A nanobody against a bacterial Dabb family protein

The starting design is a 124-residue nanobody (VHH) that sets all three CDRs against a bacterial Dabb family protein, covering a helical surface and the strand beside it.

Target sequence: MFIHIFGFRWKPAATDEDKARARKEILAFRNVIAGLAAVNVGRNLSERAQGYEFCGLMTFTSKEAFDAYFTHPAHMALLDWLVPLIDPVELDFEA

Starting nanobody: QVQLQESGGGLVQPGGSLRLSCAASGFTFNDFPLSWVRQAPGEGREWVSGINRDDGRTDYADSVKGRFTIARDNVKNTLYLLMDSLKSDDTAVYYCAKDYFFSRPNRRRYISSWGQGTQVTVSS

Predicted starting complex, target first:
């Protein structure tokens, strides 16, 4: 299993509609990304969130499936509009 | 539609200098990291340098560090690579690339678009 964890700090230009769109599009990856076994998105409830309000966890069946995700058209379409609105952090590991 | 057009390549002697340019359009230039990538004949593509979108942080492959300088002009939507102290090993086609995240190439690359490339030839 390959675990991809991410968090977003939203830039001031991001709207509630942008945040809802990000949730919807990330959850939809389950329908189109090969080797994506699970996807979860939620609000960061930690007292140590450090501004990373938006959290996600994606579980891939293999590192190869995760590597293919980076250039998948659905992922790149998300990034084209999302990247300008976020400062992200990522935690990636094999389990 | 993203368009990247490289220029400024040419033939130069070892120890010489060149400045490469990349004119960019079809995306909000300031919002994305950019990089230079090169490909020598018969070899795979090698990441050369990158520059971040926000803080202008730069990074370089060990093979070019101290000799090459990456820069961006967010008013003219142009990326530059200033190459000094050129060696024969620098002979390659050089490509401008739009990235999504600033990172070193030995980890991962988010290369969404490439230009046509510009040839740099260093010969004695």

Every structure and binding effect here is a model prediction, and none is an experimental finding. Numbering is sequential along each chain and follows no antibody scheme.

In CDR1, D31 rests on target P84 and F32 on target D80, V83 and P84. In CDR2, R53 hydrogen bonds to the backbone of target V83 and I86, and D54 pairs with target K11. CDR3 lays Y100 and F101 over target L79 and V83, directs K98 at target D80, and reaches target F70 with R108 and Y110. Each mutant is made from the best design so far, and all mutations are in the nanobody.

1. The first mutant combines F101->Y, R108->L and Y110->I in CDR3. F101 lies against target L79, V83 and P88, R108 against F70, and Y110 against F70 and L79. Predicted affinity is lower. Y101 loses target V83, I110 loses target L79, and L108 finds no stable partner, so thinner hydrophobic packing is the likely cause.

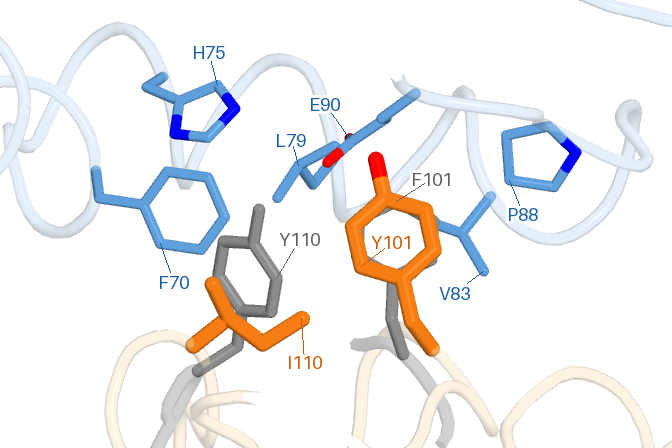
F101->Y and Y110->I near target F70, L79, V83 and P88, with old side chains in gray, new ones in orange and target residues in blue. Only one of the repeated predictions is pictured each time, with dashes for its possible hydrogen bonds; the discussion ignores those that don't recur across predictions.

2. Next come F32->Y, R108->W and S112->W. F32 covers target D80, V83 and P84, R108 leans on target F70, and S112 in CDR3 grazes target M76. The mutant is predicted to bind far worse. It cannot be placed with confidence, so the idea that the added bulk crowds the interface remains a guess.

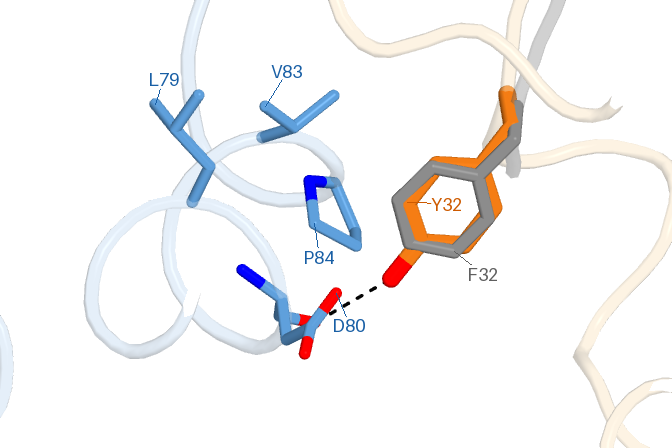
F32->Y beside target L79, D80, V83 and P84.

3. D31->N neutralizes the residue on target P84, and R53->G removes the side chain that bonds to the backbone of target V83 and I86. The modelled interaction gets weaker. N31 still rests on the proline, whereas G53 makes no lasting contact, which points to the lost hydrogen bonds without isolating them.

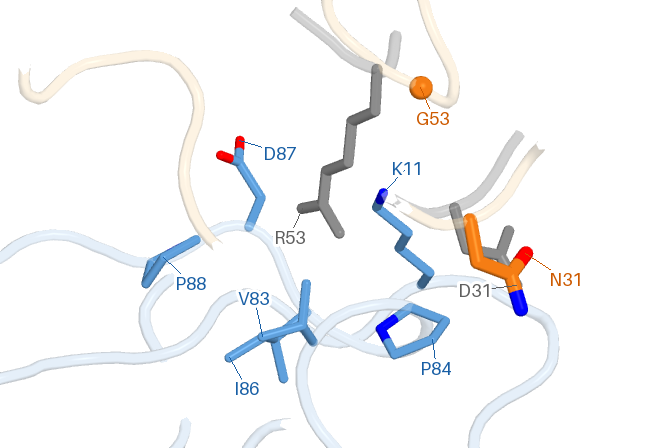
R53->G and D31->N with target K11, V83, P84 and I86.

4. D54->Y replaces the acid that pairs with target K11 and lies near target D87, while R108->G takes a side chain off target F70. This mutant is inferior by the score. Y54 lies against the lysine but cannot form a salt bridge, and G108 is out of contact. Those losses plausibly outweigh any relief of repulsion from target D87.

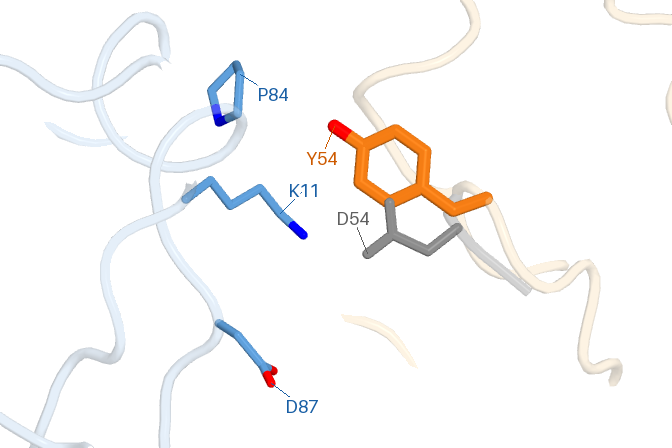
D54->Y near target K11, P84 and D87.

5. R53->L, Y110->I and S112->V put aliphatic side chains in three places. R53 bonds to the target backbone, Y110 covers target F70 and L79, and S112 just brushes target M76. Predicted affinity is much lower, and no reliable pose emerges. A leucine side chain cannot donate the arginine's hydrogen bonds, which may be part of the reason.

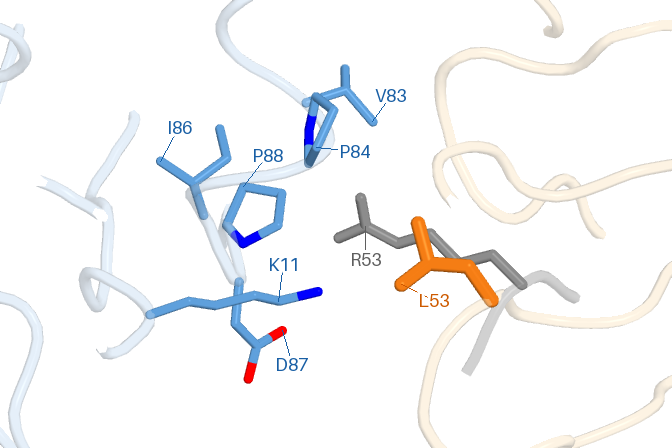
R53->L with target K11, V83, I86 and D87.

6. F32->Y adds a hydroxyl to the ring over target D80, V83 and P84, and R53->F puts a ring where arginine meets the backbone of target V83 and I86. Together they are predicted to weaken binding greatly. The nanobody's placement becomes uncertain. Burying a hydroxyl and losing backbone hydrogen bonds could both contribute.

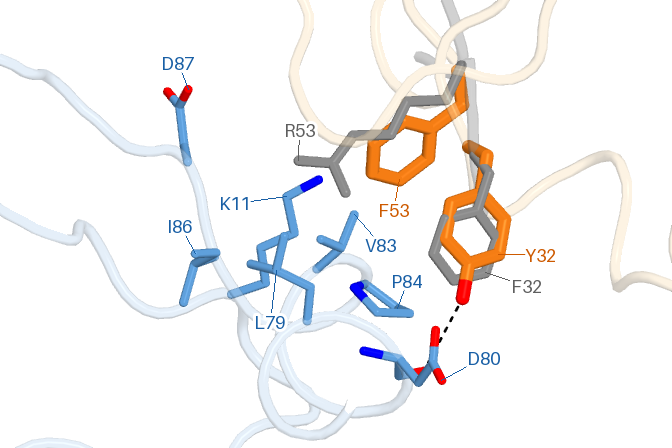
R53->F and F32->Y among target K11, D80, V83, P84 and I86.

7. F32->W enlarges that same CDR1 ring. With it comes Y100->P, replacing a tyrosine that lies along target M76, L79, D80 and V83 and hydrogen bonds to D80. The mutant is predicted to bind worse, and its pose is too uncertain to read. Proline lacks both the aromatic ring and the hydroxyl, and might also bend CDR3.

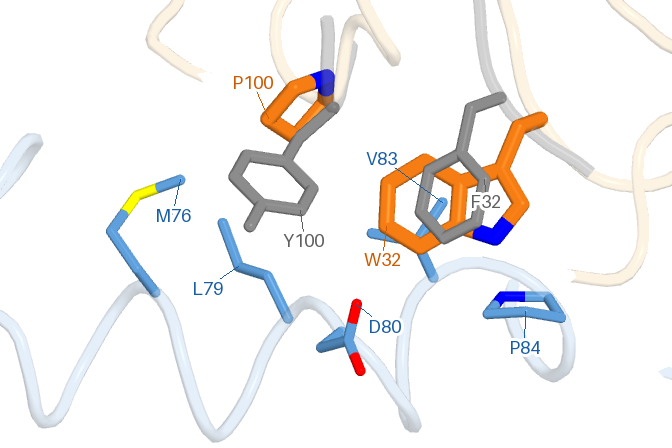
F32->W and Y100->P beside target M76, L79, D80, V83 and P84.

8. R53->T shortens the side chain that reaches the target backbone, and Y100->M exchanges the tyrosine bonded to target D80 for a flexible, nonpolar residue. The modelled interaction gets much weaker. There is no dependable pose to inspect, but threonine is probably too short to stand in for arginine, and methionine cannot donate a hydrogen bond to the aspartate.

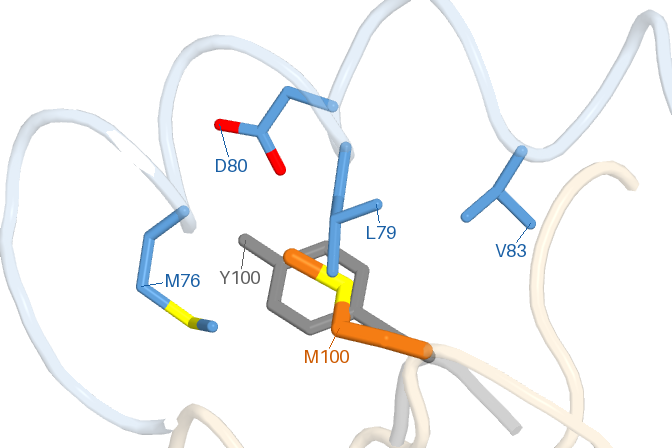
Y100->M with target M76, L79, D80 and V83.

9. R108->Y, Y110->N and S112->M rework the end of CDR3, where R108 touches target F70, Y110 touches target F70 and L79, and S112 skims target M76. Predicted affinity is about the same, and the starting design remains the best design so far. Y108 sits on target F70, N110 only grazes target T71, and M112 has no regular partner. The new tyrosine may compensate for the old one, or this edge may simply be tolerant.

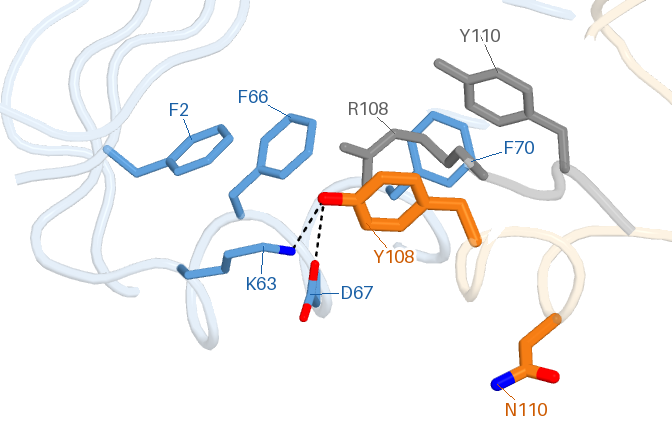
Y110->N and R108->Y near target F66, D67 and F70, with the old binder laid onto the new pose.

10. D31->S shrinks the residue on target P84, while L34->M in CDR1 and D99->L in CDR3 change residues with no persistent target contact. The mutant is predicted to bind far better and becomes the best design so far, carrying all three mutations forward. S31 still rests on the proline, and M34 and L99 stay off the target, so their own contacts do not explain the gain. Removing two acids may help the loops settle against a surface bearing target D80 and D87. In this design R53 also packs against target V83 and pairs with D87, Y100 bonds to the backbone of target M76, and R109 contacts target F70 while R108 no longer does.

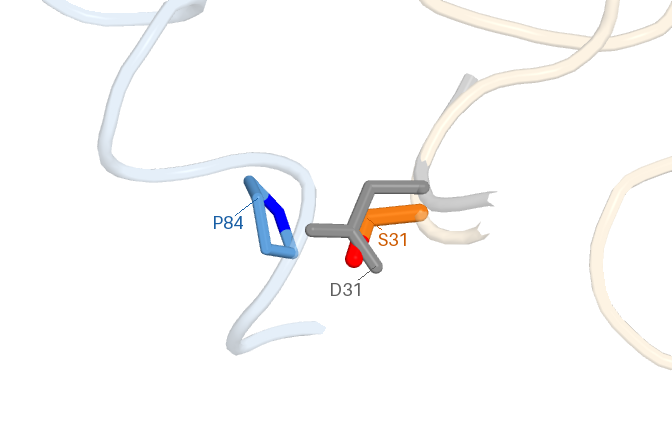
D31->S beside target P84.

11. R53->I and S112->V are made on this new background. R53 holds the target backbone and forms a salt bridge with target D87, while S112 lightly touches target M76 and D80. The result is far inferior by the score, with no trustworthy pose. Losing the arginine's polar contacts seems the likelier cause, though the valine cannot be cleared.

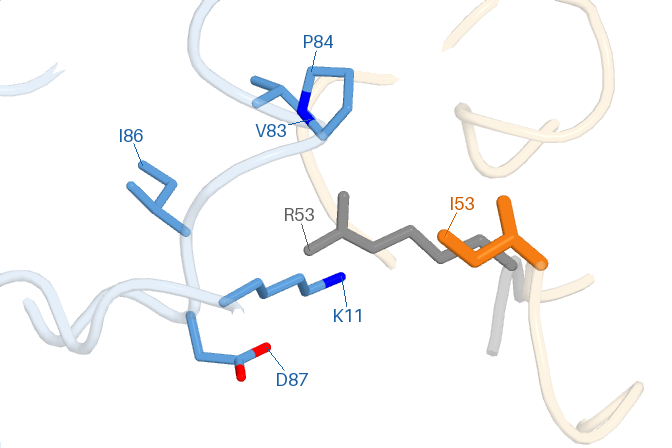
R53->I near target K11, V83, P84, I86 and D87.

12. R53->W, F101->R and I111->E change the arginine at the target strand, the ring on target L79, V83 and P88, and a CDR3 residue that just reaches target M76. These mutations are predicted to weaken binding sharply. The complex has no well-defined arrangement. Putting a charge on a hydrophobic patch probably compounds the loss of R53.

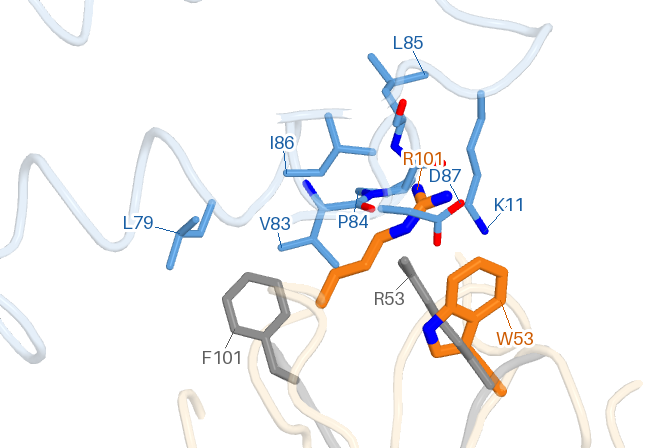
R53->W and F101->R near target L79, V83, I86 and D87, with the mutant laid onto the earlier design's pose.

13. F32->W, at the ring covering target D80, V83 and P84, is paired with N52->D, at a CDR2 position without a stable target contact. Predicted affinity is lower. W32 keeps the same partners, but Y100 loses its hydrogen bond to the backbone of target M76. The larger ring may nudge CDR3, although the added charge could also matter.

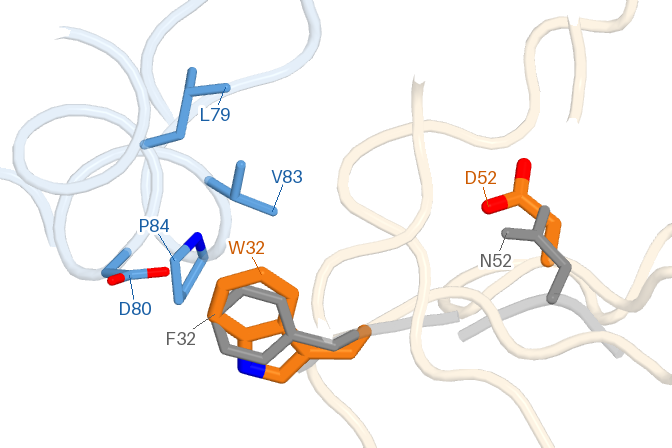
F32->W and N52->D with target L79, D80, V83 and P84.

14. The mutations here are S31->N, R109->P and S112->N. S31 rests on target P84, R109 pairs with target D67 and lies on F70, and S112 brushes target M76 and D80. The modelled interaction gets far weaker, and the binding position is unresolved. Proline cannot make the salt bridge and may distort CDR3, but its share of the loss is not isolated.

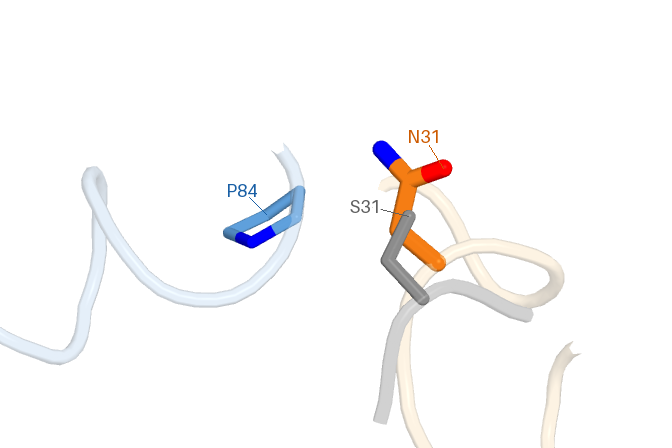
S31->N beside target P84.

15. F32->W returns over target D80, V83 and P84, now with D54->G, which removes the partner of target K11. This mutant is predicted to bind worse. W32 retains the packing, G54 is out of contact, and Y100 again loses its bond to the backbone of target M76. That repetition suggests tryptophan disturbs the tyrosine, and the missing salt bridge may add to the cost.

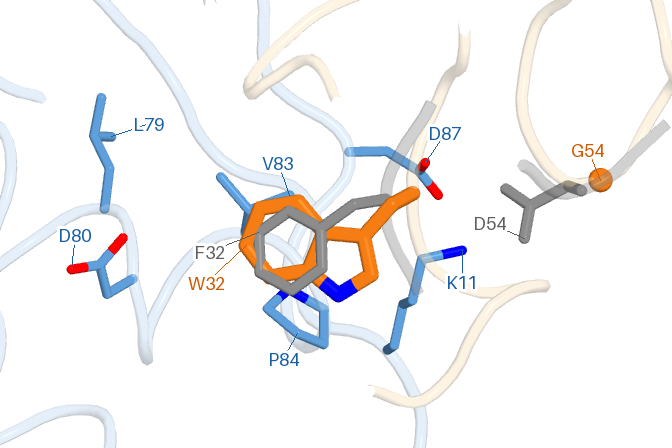
F32->W and D54->G near target K11, D80, V83, P84 and D87.

16. K98->N and R109->F replace two basic CDR3 residues. K98 forms a salt bridge with target D80, and R109 forms one with target D67 while lying on F70. Predicted affinity is much lower. No pose is convincing, but neither new side chain can pair with an acid, so lost charge complementarity is a reasonable inference.

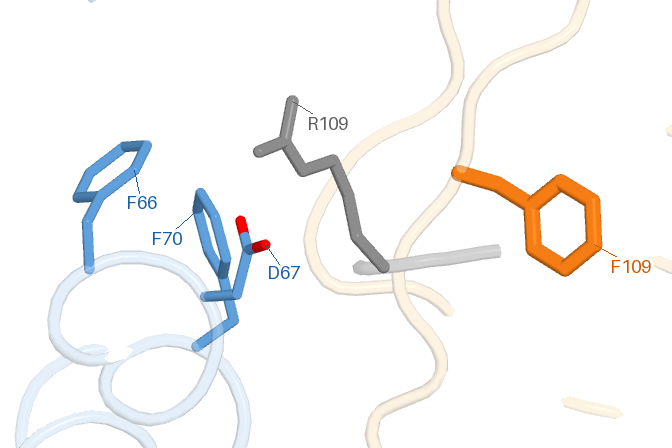
R109->F near target F66, D67 and F70, with the mutant laid onto the earlier design's pose.

17. R107->Y and R108->E also replace two basic CDR3 residues, neither in sustained contact with the target in the best design so far. The mutant is superior by the score, and both mutations are kept. Y107 and E108 stay clear of the target too, so direct contacts offer no explanation. Breaking up a run of arginines may ease repulsion within the loop and steady its shape.

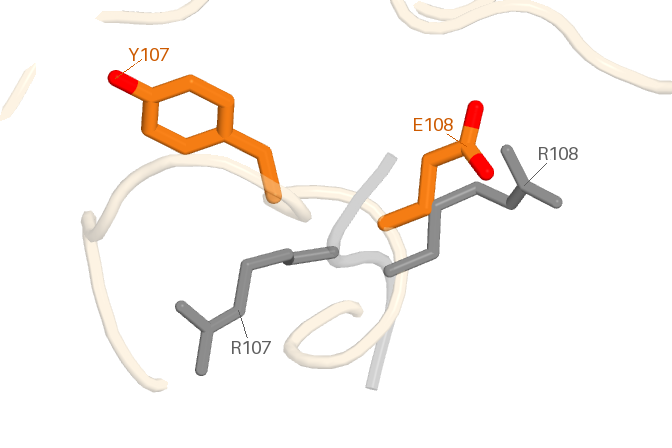
R107->Y and R108->E, with no target residue close enough to be drawn.

The best design overall is mutant 17, which carries D31->S, L34->M, D99->L, R107->Y and R108->E. It is predicted to bind far better than the starting design, and its interface is modelled with confidence.

Final nanobody: QVQLQESGGGLVQPGGSLRLSCAASGFTFNSFPMSWVRQAPGEGREWVSGINRDDGRTDYADSVKGRFTIARDNVKNTLYLLMDSLKSDDTAVYYCAKLYFFSRPNYERYISSWGQGTQVTVSS

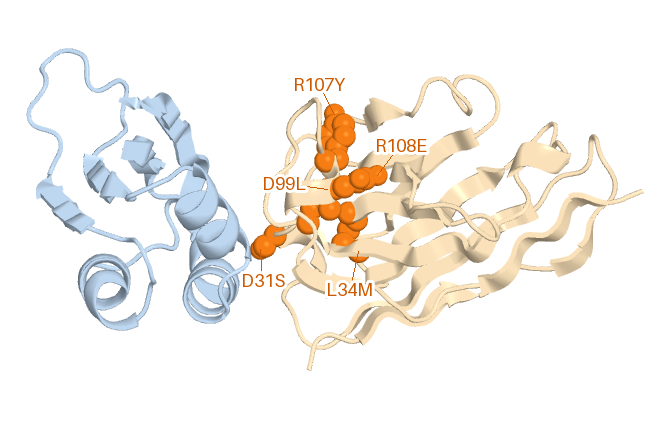
The whole final complex, with the target in pale blue, the binder in pale orange and the side chains that differ from the start as orange spheres.

For this target, the predictions favor an aromatic core flanked by specific polar contacts. Binder F32, Y100 and F101 cover the target surface formed by M76, L79, V83, P84 and P88, while Y100 and K98 satisfy target D80. A long, positively charged hydrogen bond donor, arginine, suits binder position 53, where it meets the backbone of target V83 and I86 and the charge of D87. An acid at binder position 54 matches target K11. At the edge, binder R109 and Y110 cover target F70, where more than one arrangement appears acceptable.

The predictions argue against replacing binder R53, enlarging F32 to tyrosine or tryptophan, altering Y100 or F101, or removing the charges of D54, K98 and R109, although each of these changes comes with other mutations and none is tested alone. The predicted gains leave that core intact and come with a small neutral residue at binder position 31 and with changes to loop residues that make no steady contact with the target.